The target is the prophage antirepressor-like protein from the Rhizobium/Agrobacterium group.

Target sequence: MKLLATRTMTIDAHDEDVPVIRLRFVMKPDGSSYFLTSDVGKFLELNNTDTNDCLEILEHWGVPFVQETVTDRGKVIGPVGLITEPDYRKLAVRAADHRASL

Starting nanobody, numbered sequentially along its chain: QVQLQESGGGLVQAGGSLRLSCAASERLSGIYTMGWFRQAPGREREFLAQINFVRRRTYYAESVKDRTTISRDNAKNTVYLEMNNLNADDTGIYFCAAVLLLSLSASGLYEYWGQGTQVTVSS

This is the structural model for those sequences.
Amino acid sequence: MKLLATRTMTIDAHDEDVPVIRLRFVMKPDGSSYFLTSDVGKFLELNNTDTNDCLEILEHWGVPFVQETVTDRGKVIGPVGLITEPDYRKLAVRAADHRASL
Amino acid sequence: QVQLQESGGGLVQAGGSLRLSCAASERLSGIYTMGWFRQAPGREREFLAQINFVRRRTYYAESVKDRTTISRDNAKNTVYLEMNNLNADDTGIYFCAAVLLLSLSASGLYEYWGQGTQVTVSS
């Protein structure tokens, strides 16, 4: 059974038009953590798909991810993309470099 | 982590302008958002302006948006706050703050703060 600890990140912009951004993660019993790729893709504004998920970009850039079924507060949620915290940092750097090169 | 250093404060005449700088110890490309806040003695810290480097947008508090501009210079890793038509209510300590792309915390709030720079508006 996989545990999901959900944390919400709110960027305080003081503007009603700025959406609240949620960044969820999974905390394993050994203390390791993973972010949901769908939330990360939205946070980094990675160009792409109707799904607002960055899996194709992750594959293109060679950033490792896994797909897992996770449980949130006893409720099973379907397969979700997960990346480690170190791989999130690699992705964030690549996304920033990509934006700078446009 | 990042270090932020404000500069450009001091004494300003009413009706005058200020231009504050916030130099970051890291490239701005590693930062998600930088914001400017101010605090008068005995009051809560007040949001003034924010620049989001990923969304490429700027945001202003309604009370100051007509006289305030936030801008950046990527080569200097610096963000600026310009405010015109100053009055006594603008007196306070001005802070810059940042949310990093590379060191996200679970809080989602501004985690990194400068030490602040004093602005005093005389009549």

All structures and binding outcomes here are computed predictions, not measurements.

## Variant 1: position 111

With E111->A in CDR3, the nanobody outperforms the starting design in silico and becomes the incumbent. The start cannot be placed reliably on the target, whereas this variant can. The new alanine makes no consistent contact, so the benefit probably comes from removing glutamate's charge or bulk.

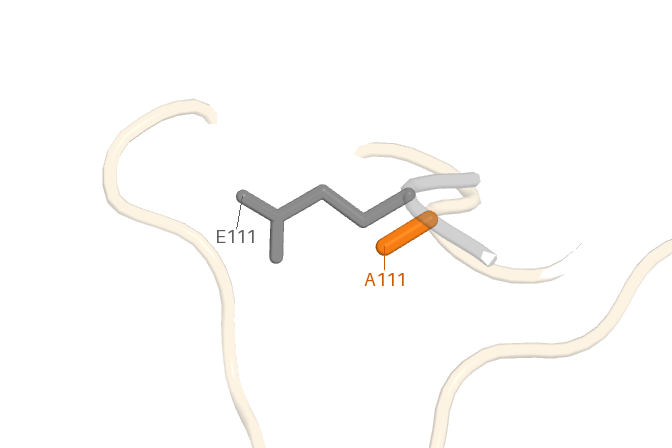
E111->A, with the old side chain gray and the new one orange; target residues, blue in close-ups, are too distant to appear here. Here and below, any dashes link polar atoms that lie close in one sampled model; some don't hold up in repeat predictions, and the text doesn't count them.

## Variant 2: positions 102 and 107

The CDR3 pair L102->G and S107->T underperforms heavily in silico. In the incumbent, binder L102 rests against target R89 and V93 and forms a backbone hydrogen bond with R89, while binder S107 only grazes target M9. The variant has no dependable placement. Glycine plausibly costs hydrophobic contact and loosens the loop, though the threonine may contribute.

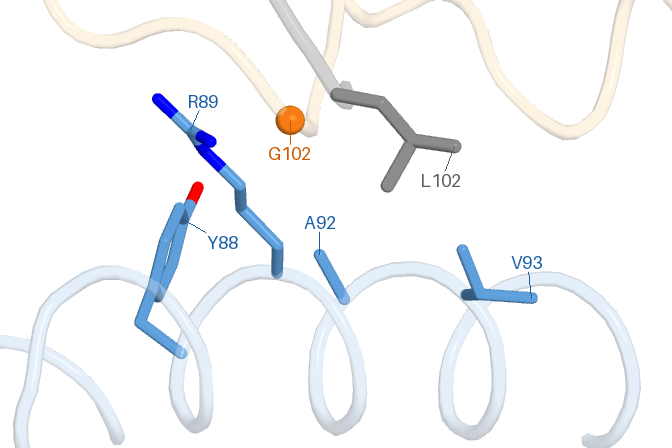
L102->G beside target Y88, R89, A92 and V93.

## Variant 3: position 50

Q50->L, in CDR2, underperforms the incumbent by a wide margin in silico. The glutamine makes only glancing contact with target V18, which hardly explains why the predicted complex becomes uncertain without it. The site may need a polar group, since leucine is similar in size but its side chain cannot hydrogen-bond.

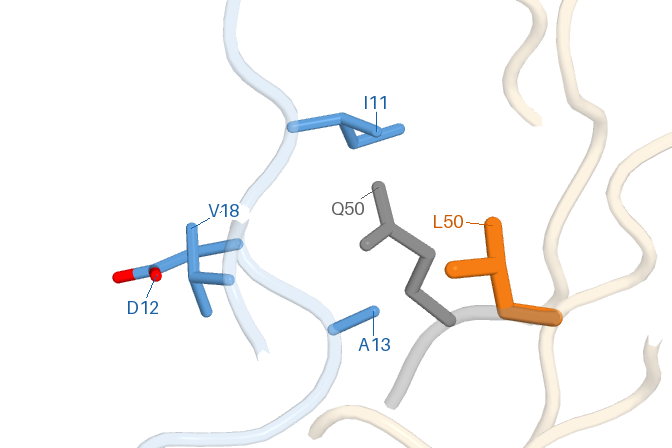
Q50->L with target I11, D12, A13 and V18.

## Variant 4: position 101

Shortening a CDR3 side chain with L101->V gives a variant that underperforms in silico. Binder L101 makes a backbone hydrogen bond to target Y88, and with valine no clear binding mode emerges. Valine has the same backbone groups, so its shorter reach or its branching next to the main chain may be responsible.

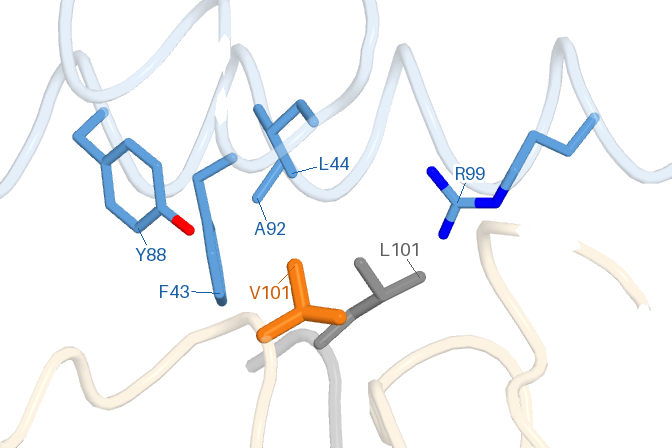
L101->V among target F43, L44, Y88, A92 and R99.

## Variant 5: positions 101 and 111

Together, L101->P and A111->Y in CDR3 outperform the incumbent in silico, and both are carried forward. Proline keeps the backbone bond to target Y88 and adds nonpolar contact with target L44. The tyrosine, like the alanine before it, finds no regular partner.

The nanobody also moves. Its R27 gains a salt bridge to target D97, and its S29 gains a backbone hydrogen bond to target R99 and contact with A100. Binder Y32 loses contact with target I21 and its bond to the F43 backbone, and binder Y59 leaves target P19. The gain may reflect this repositioning, and neither mutation can be credited alone.

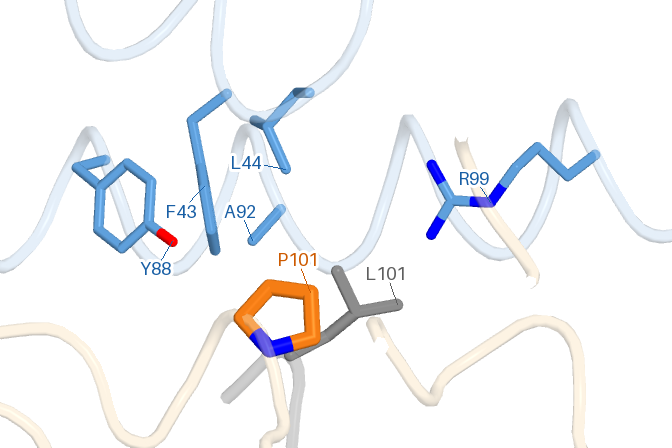
L101->P with target F43, L44, Y88, A92 and R99.

## Variant 6: positions 30 and 104

Combining G30->T in CDR1 with L104->T in CDR3 underperforms badly in silico. Binder G30 merely brushes target A96, but binder L104 nestles among target M9, L23, F43 and Y88. The variant no longer docks convincingly. A small, polar threonine is probably a poor match for that hydrophobic cluster, although losing glycine's flexibility could also matter.

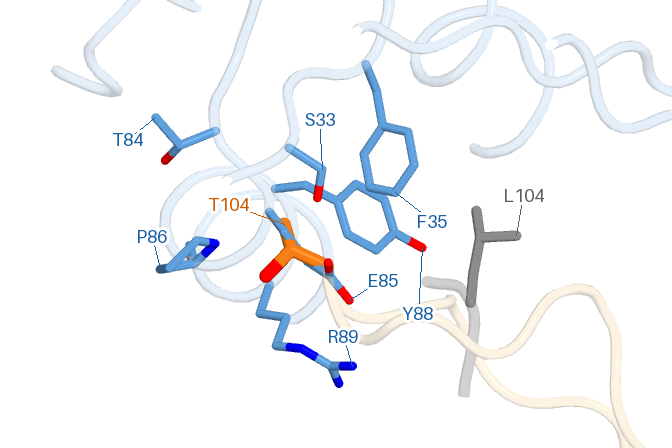
L104->T laid onto the earlier design's pose, near target F35, E85, Y88 and R89.

## Variant 7: positions 101 and 111

The reversion P101->L, paired with Y111->P, underperforms in silico. Leucine retains the backbone bond to target Y88 but touches A92 instead of L44, and neither residue at binder position 111 holds a lasting contact.

As the nanobody resettles, its Y32 bonds to the target F43 backbone, and its R55 and V99 meet target I21 and I11, respectively. Binder R27 and S29 give up their links to target D97, R99 and A100. Losing that CDR1 foothold may outweigh the gains, but either mutation could be the cause.

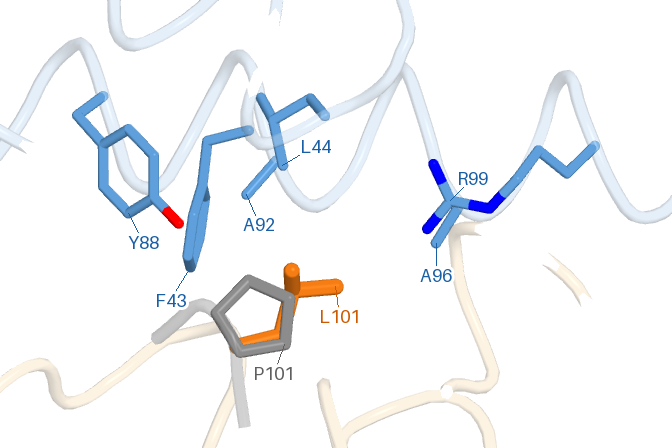
P101->L near target F43, L44, Y88, A92 and A96.

## Variant 8: positions 56 and 59

In CDR2, R56->F with Y59->L strongly underperforms in silico. Binder R56 lies just within reach of target L102, while binder Y59 leans on target H14 and D15. After the mutations, the complex is poorly defined. Removing a positive charge from a loop facing acidic target residues could hurt, as could losing the tyrosine's contacts.

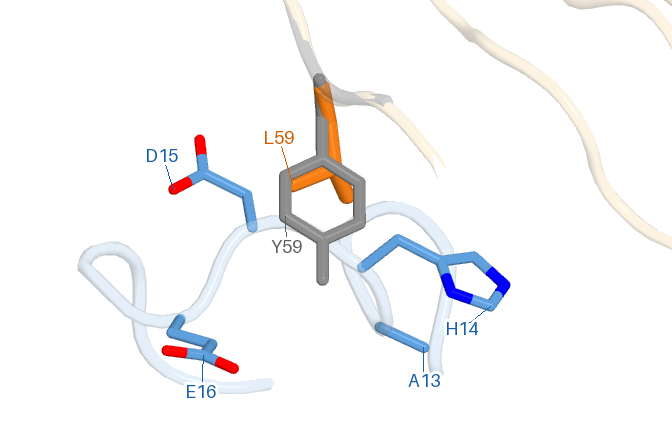
Y59->L overlaid on the earlier pose, with target A13, H14, D15 and E16.

## Variant 9: position 32

Y32->F in CDR1 underperforms sharply in silico. The tyrosine lies against target I11 and F43, and phenylalanine preserves its ring, yet the variant finds no reliable position. Ring contacts alone do not explain this. The missing hydroxyl may support the loop or make a polar interaction that is not evident in the incumbent.

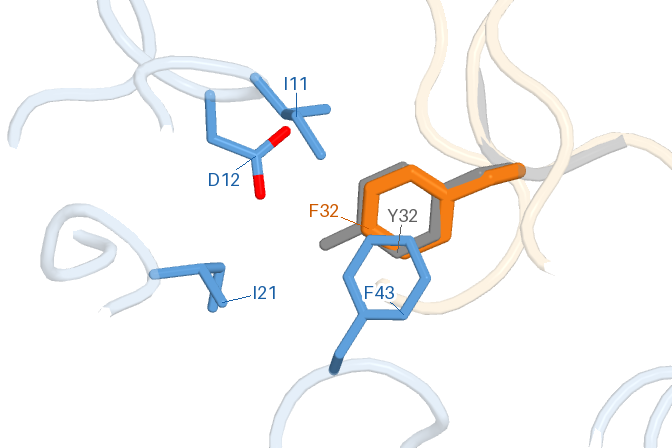
Y32->F superimposed on the earlier pose, beside target I11, D12, I21 and F43.

## Variant 10: position 29

A variant carrying S29->D in CDR1 greatly underperforms in silico. The serine sits against target R99 and A100, with a backbone hydrogen bond to R99. Aspartate might seem a natural partner for that arginine, but no trustworthy complex results. It may be too large for this close approach to the helix, or be repelled by nearby target D97.

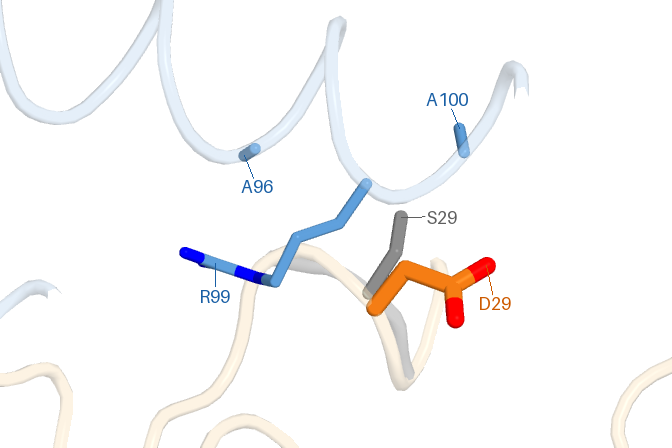
S29->D placed on the earlier pose, facing target A96, R99 and A100.

## Variant 11: positions 34 and 101

M34->I in CDR1 and P101->L in CDR3 jointly outperform the incumbent in silico, and both are kept. Leucine maintains the backbone bond to target Y88 and contacts F43, where proline touched L44. Binder L109 also reaches target F43, while binder Q50 loses a hydrogen bond to target D12.

Binder residue 34 has no persistent target contact before or after, so any effect it has is probably indirect. The same reversion appears in variant 7 with the opposite outcome, a reminder that a paired result belongs to the pair.

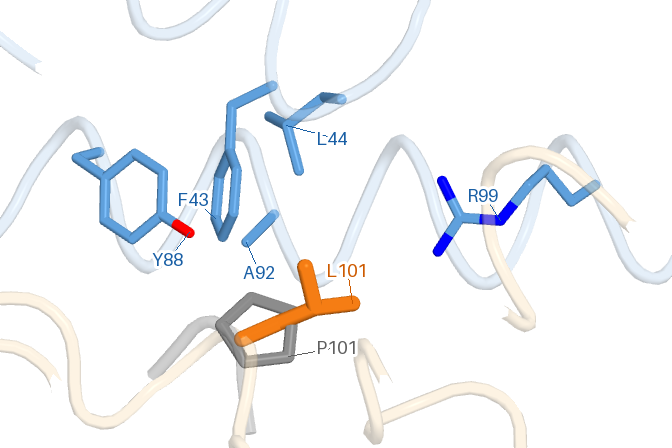
P101->L alongside target F43, L44, Y88, A92 and R99.

## Variant 12: positions 59 and 99

With Y59->P in CDR2 and V99->I in CDR3, the variant outperforms by a large margin in silico and takes over as incumbent. Proline contacts target D15, whereas the tyrosine was most recently against target P19. Isoleucine, one carbon larger than valine, reaches target I11, which valine did not consistently do.

Nearby, framework F37 of the binder meets target H14, and binder Q50 hydrogen-bonds to the backbone of target A13 and H14. A closer fit along this target loop is a likely explanation, though each mutation's share is unknown.

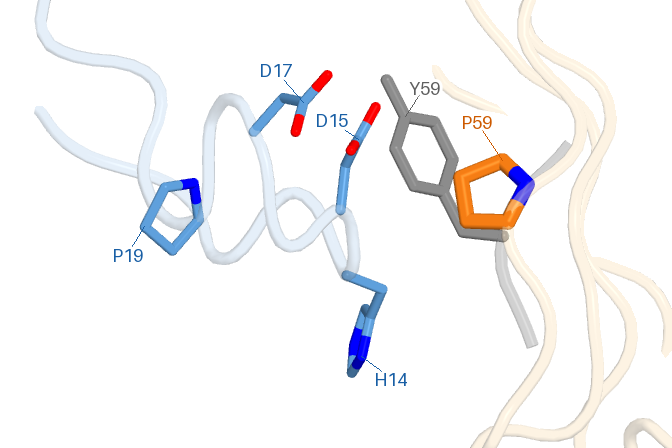
Y59->P with target H14, D15, D17 and P19.

## Variant 13: positions 99 and 102

The CDR3 mutations I99->F and L102->D severely underperform in silico. Binder I99 touches target I11, and binder L102 lies across target R89 and V93; the variant cannot be positioned with confidence. Phenylalanine may crowd the first site. At the second, aspartate could in principle pair with the arginine, but it cannot replace leucine's nonpolar surface.

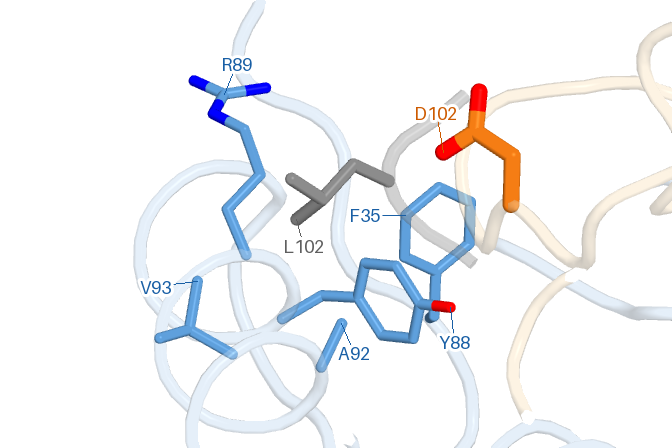
L102->D laid onto the earlier pose, near target F35, Y88, R89, A92 and V93.

## Variant 14: positions 101 and 106

L101->I plus A106->N, both in CDR3, markedly underperforms in silico. Isoleucine keeps leucine's contacts with target F43, L44 and Y88 and adds A92. Asparagine keeps alanine's contact with target F25 and backbone bond to E85, lies against E85, and adds hydrogen bonds to target R7 and S33.

Elsewhere, binder S29 gains target R99 and binder P59 gains target H14. However, binder F37 and Q50 lose their hold on target H14, and binder Y111 parts from target I11. New local contacts may come at the expense of a more valuable fit across the interface.

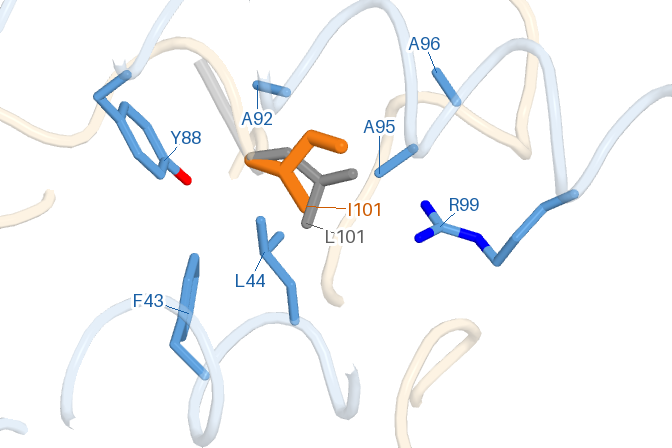
L101->I amid target F43, L44, Y88, A92 and A96.

## Variant 15: position 105

S105->D in CDR3 performs on a par with the incumbent in silico and is not adopted. Serine and aspartate both skim target M9, F35 and E85, and the salt bridge from binder R27 to target D97 disappears. This lightly engaged position seems to tolerate a charge, and that bridge may be dispensable.

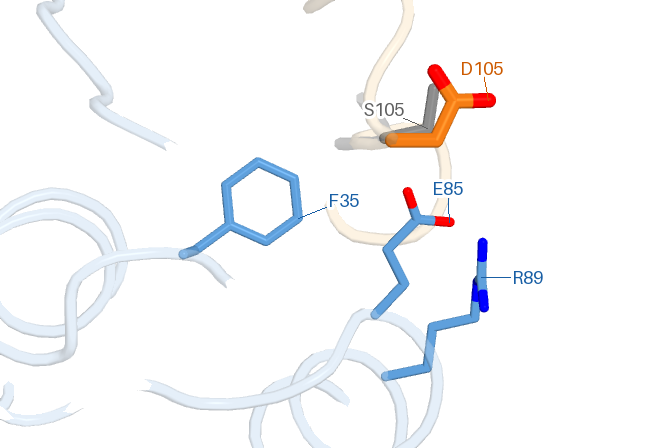
S105->D next to target F35, E85 and R89.

## Variant 16: positions 59 and 108

Introducing P59->I in CDR2 and G108->P in CDR3 makes the nanobody underperform drastically in silico. Binder P59 contacts target D15, binder G108 only grazes target M9, and the variant lacks a credible docking arrangement. Because proline restricts the backbone and glycine frees it, either mutation could reshape its loop.

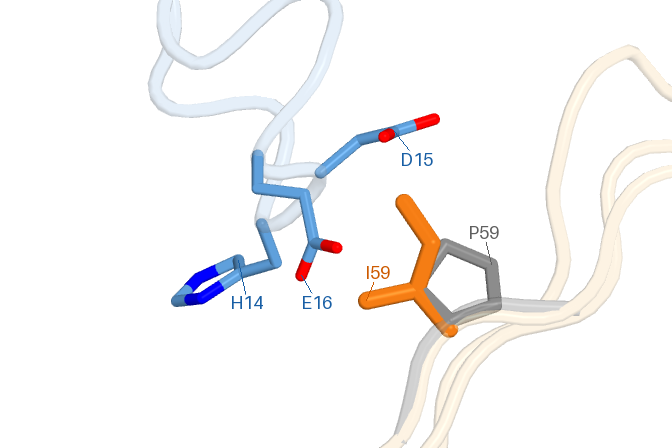
P59->I overlaid on the earlier pose, with target H14, D15 and E16.

## Variant 17: positions 110 and 111

At the end of CDR3, Y110->V with Y111->F underperforms heavily in silico. Binder Y110 scarcely reaches target I11, but binder Y111 now rests against target I11 and H14 and hydrogen-bonds to the D12 backbone. The variant's placement is uncertain. Loss of the hydroxyl at position 111 is a plausible cause, though the accompanying valine prevents a firm conclusion.

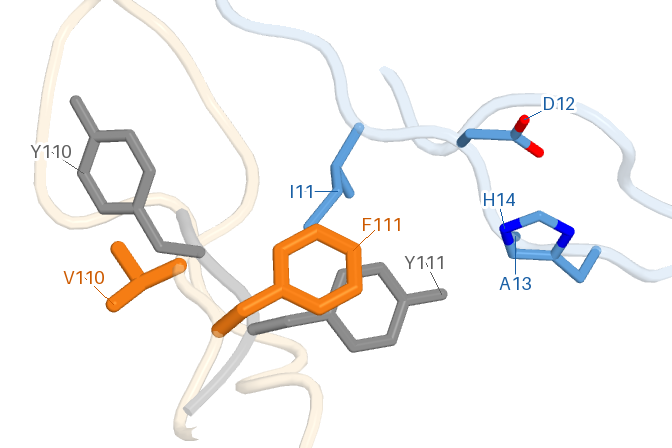
Y111->F and Y110->V set on the earlier pose, beside target I11, D12, A13 and H14.

## Variant 18: positions 29 and 111

The combination of S29->Y in CDR1 and Y111->N in CDR3 greatly underperforms in silico. Serine contacts target A96 and A100 and bonds to the A96 backbone; the new tyrosine contacts target A95, A96 and R99 and bonds to R99. Asparagine retains none of binder Y111's interactions with target I11, D12 and H14, and the nanobody adopts a different orientation. Added bulk at one site, a lost ring at the other, or both may displace it.

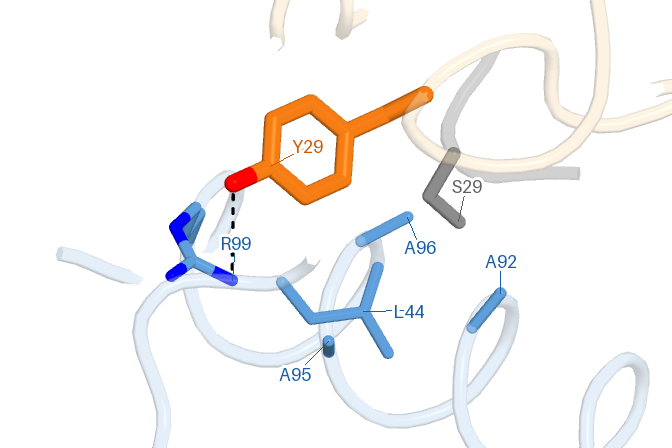
S29->Y with the old binder laid onto the new pose, near target A92, A95, A96 and R99.

## Variant 19: position 54

V54->G in CDR2 underperforms by a wide margin in silico. Valine fits against target L44 and E45, and with glycine the prediction settles on no clear complex. This lone mutation suggests that the small hydrophobic contact matters, that glycine makes the loop too mobile, or both.

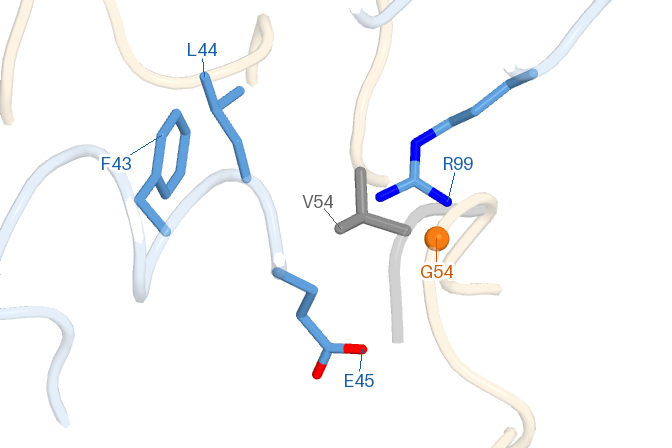
V54->G superimposed on the earlier pose, with target F43, L44, E45 and R99.

## What this target wants from a binder

The best design overall is variant 12, which far outperforms the start in silico and has a confidently predicted interface. It carries M34->I, Y59->P, V99->I and E111->Y.

Final sequence: QVQLQESGGGLVQAGGSLRLSCAASERLSGIYTIGWFRQAPGREREFLAQINFVRRRTPYAESVKDRTTISRDNAKNTVYLEMNNLNADDTGIYFCAAILLLSLSASGLYYYWGQGTQVTVSS

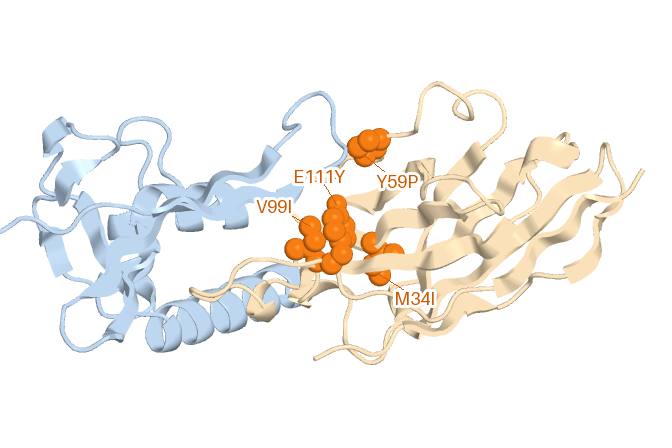
The whole final complex, with the target pale blue, the binder pale orange and side chains that differ from the start as orange spheres.

The predictions favor a hydrophobic CDR3. Binder L101 covers target F43 and L44, L102 meets target R89 and V93, L104 sits among target M9, L23, F35 and Y88, and L109 spans target I11 and F43. Backbone hydrogen bonds tie binder L101 and A106 to target Y88 and E85, respectively.

Along target residues I11 to H14, the favored design combines shape with polar groups: binder I99 and the rings of F37, F47 and Y111 supply contact surface, while binder Q50 and Y111 bond to the target backbone. Acidic target D15, D17 and E45 are met by positive binder R55 and R57, although neither arginine is tested by mutation. The predictions also favor the binder's small S29 against the target helix, its hydroxyl-bearing Y32, and compact nonpolar V54 and P59.

On the binder, they disfavor aspartate at 29, phenylalanine at 32, leucine at 50, glycine at 54, valine at 101 and glutamate at 111. Paired mutations add more tentative warnings against small or polar residues at 102 and 104, a bulky ring at 99 and proline at 108. Extra contacts are not expected to help if they loosen the fit around target I11 and H14.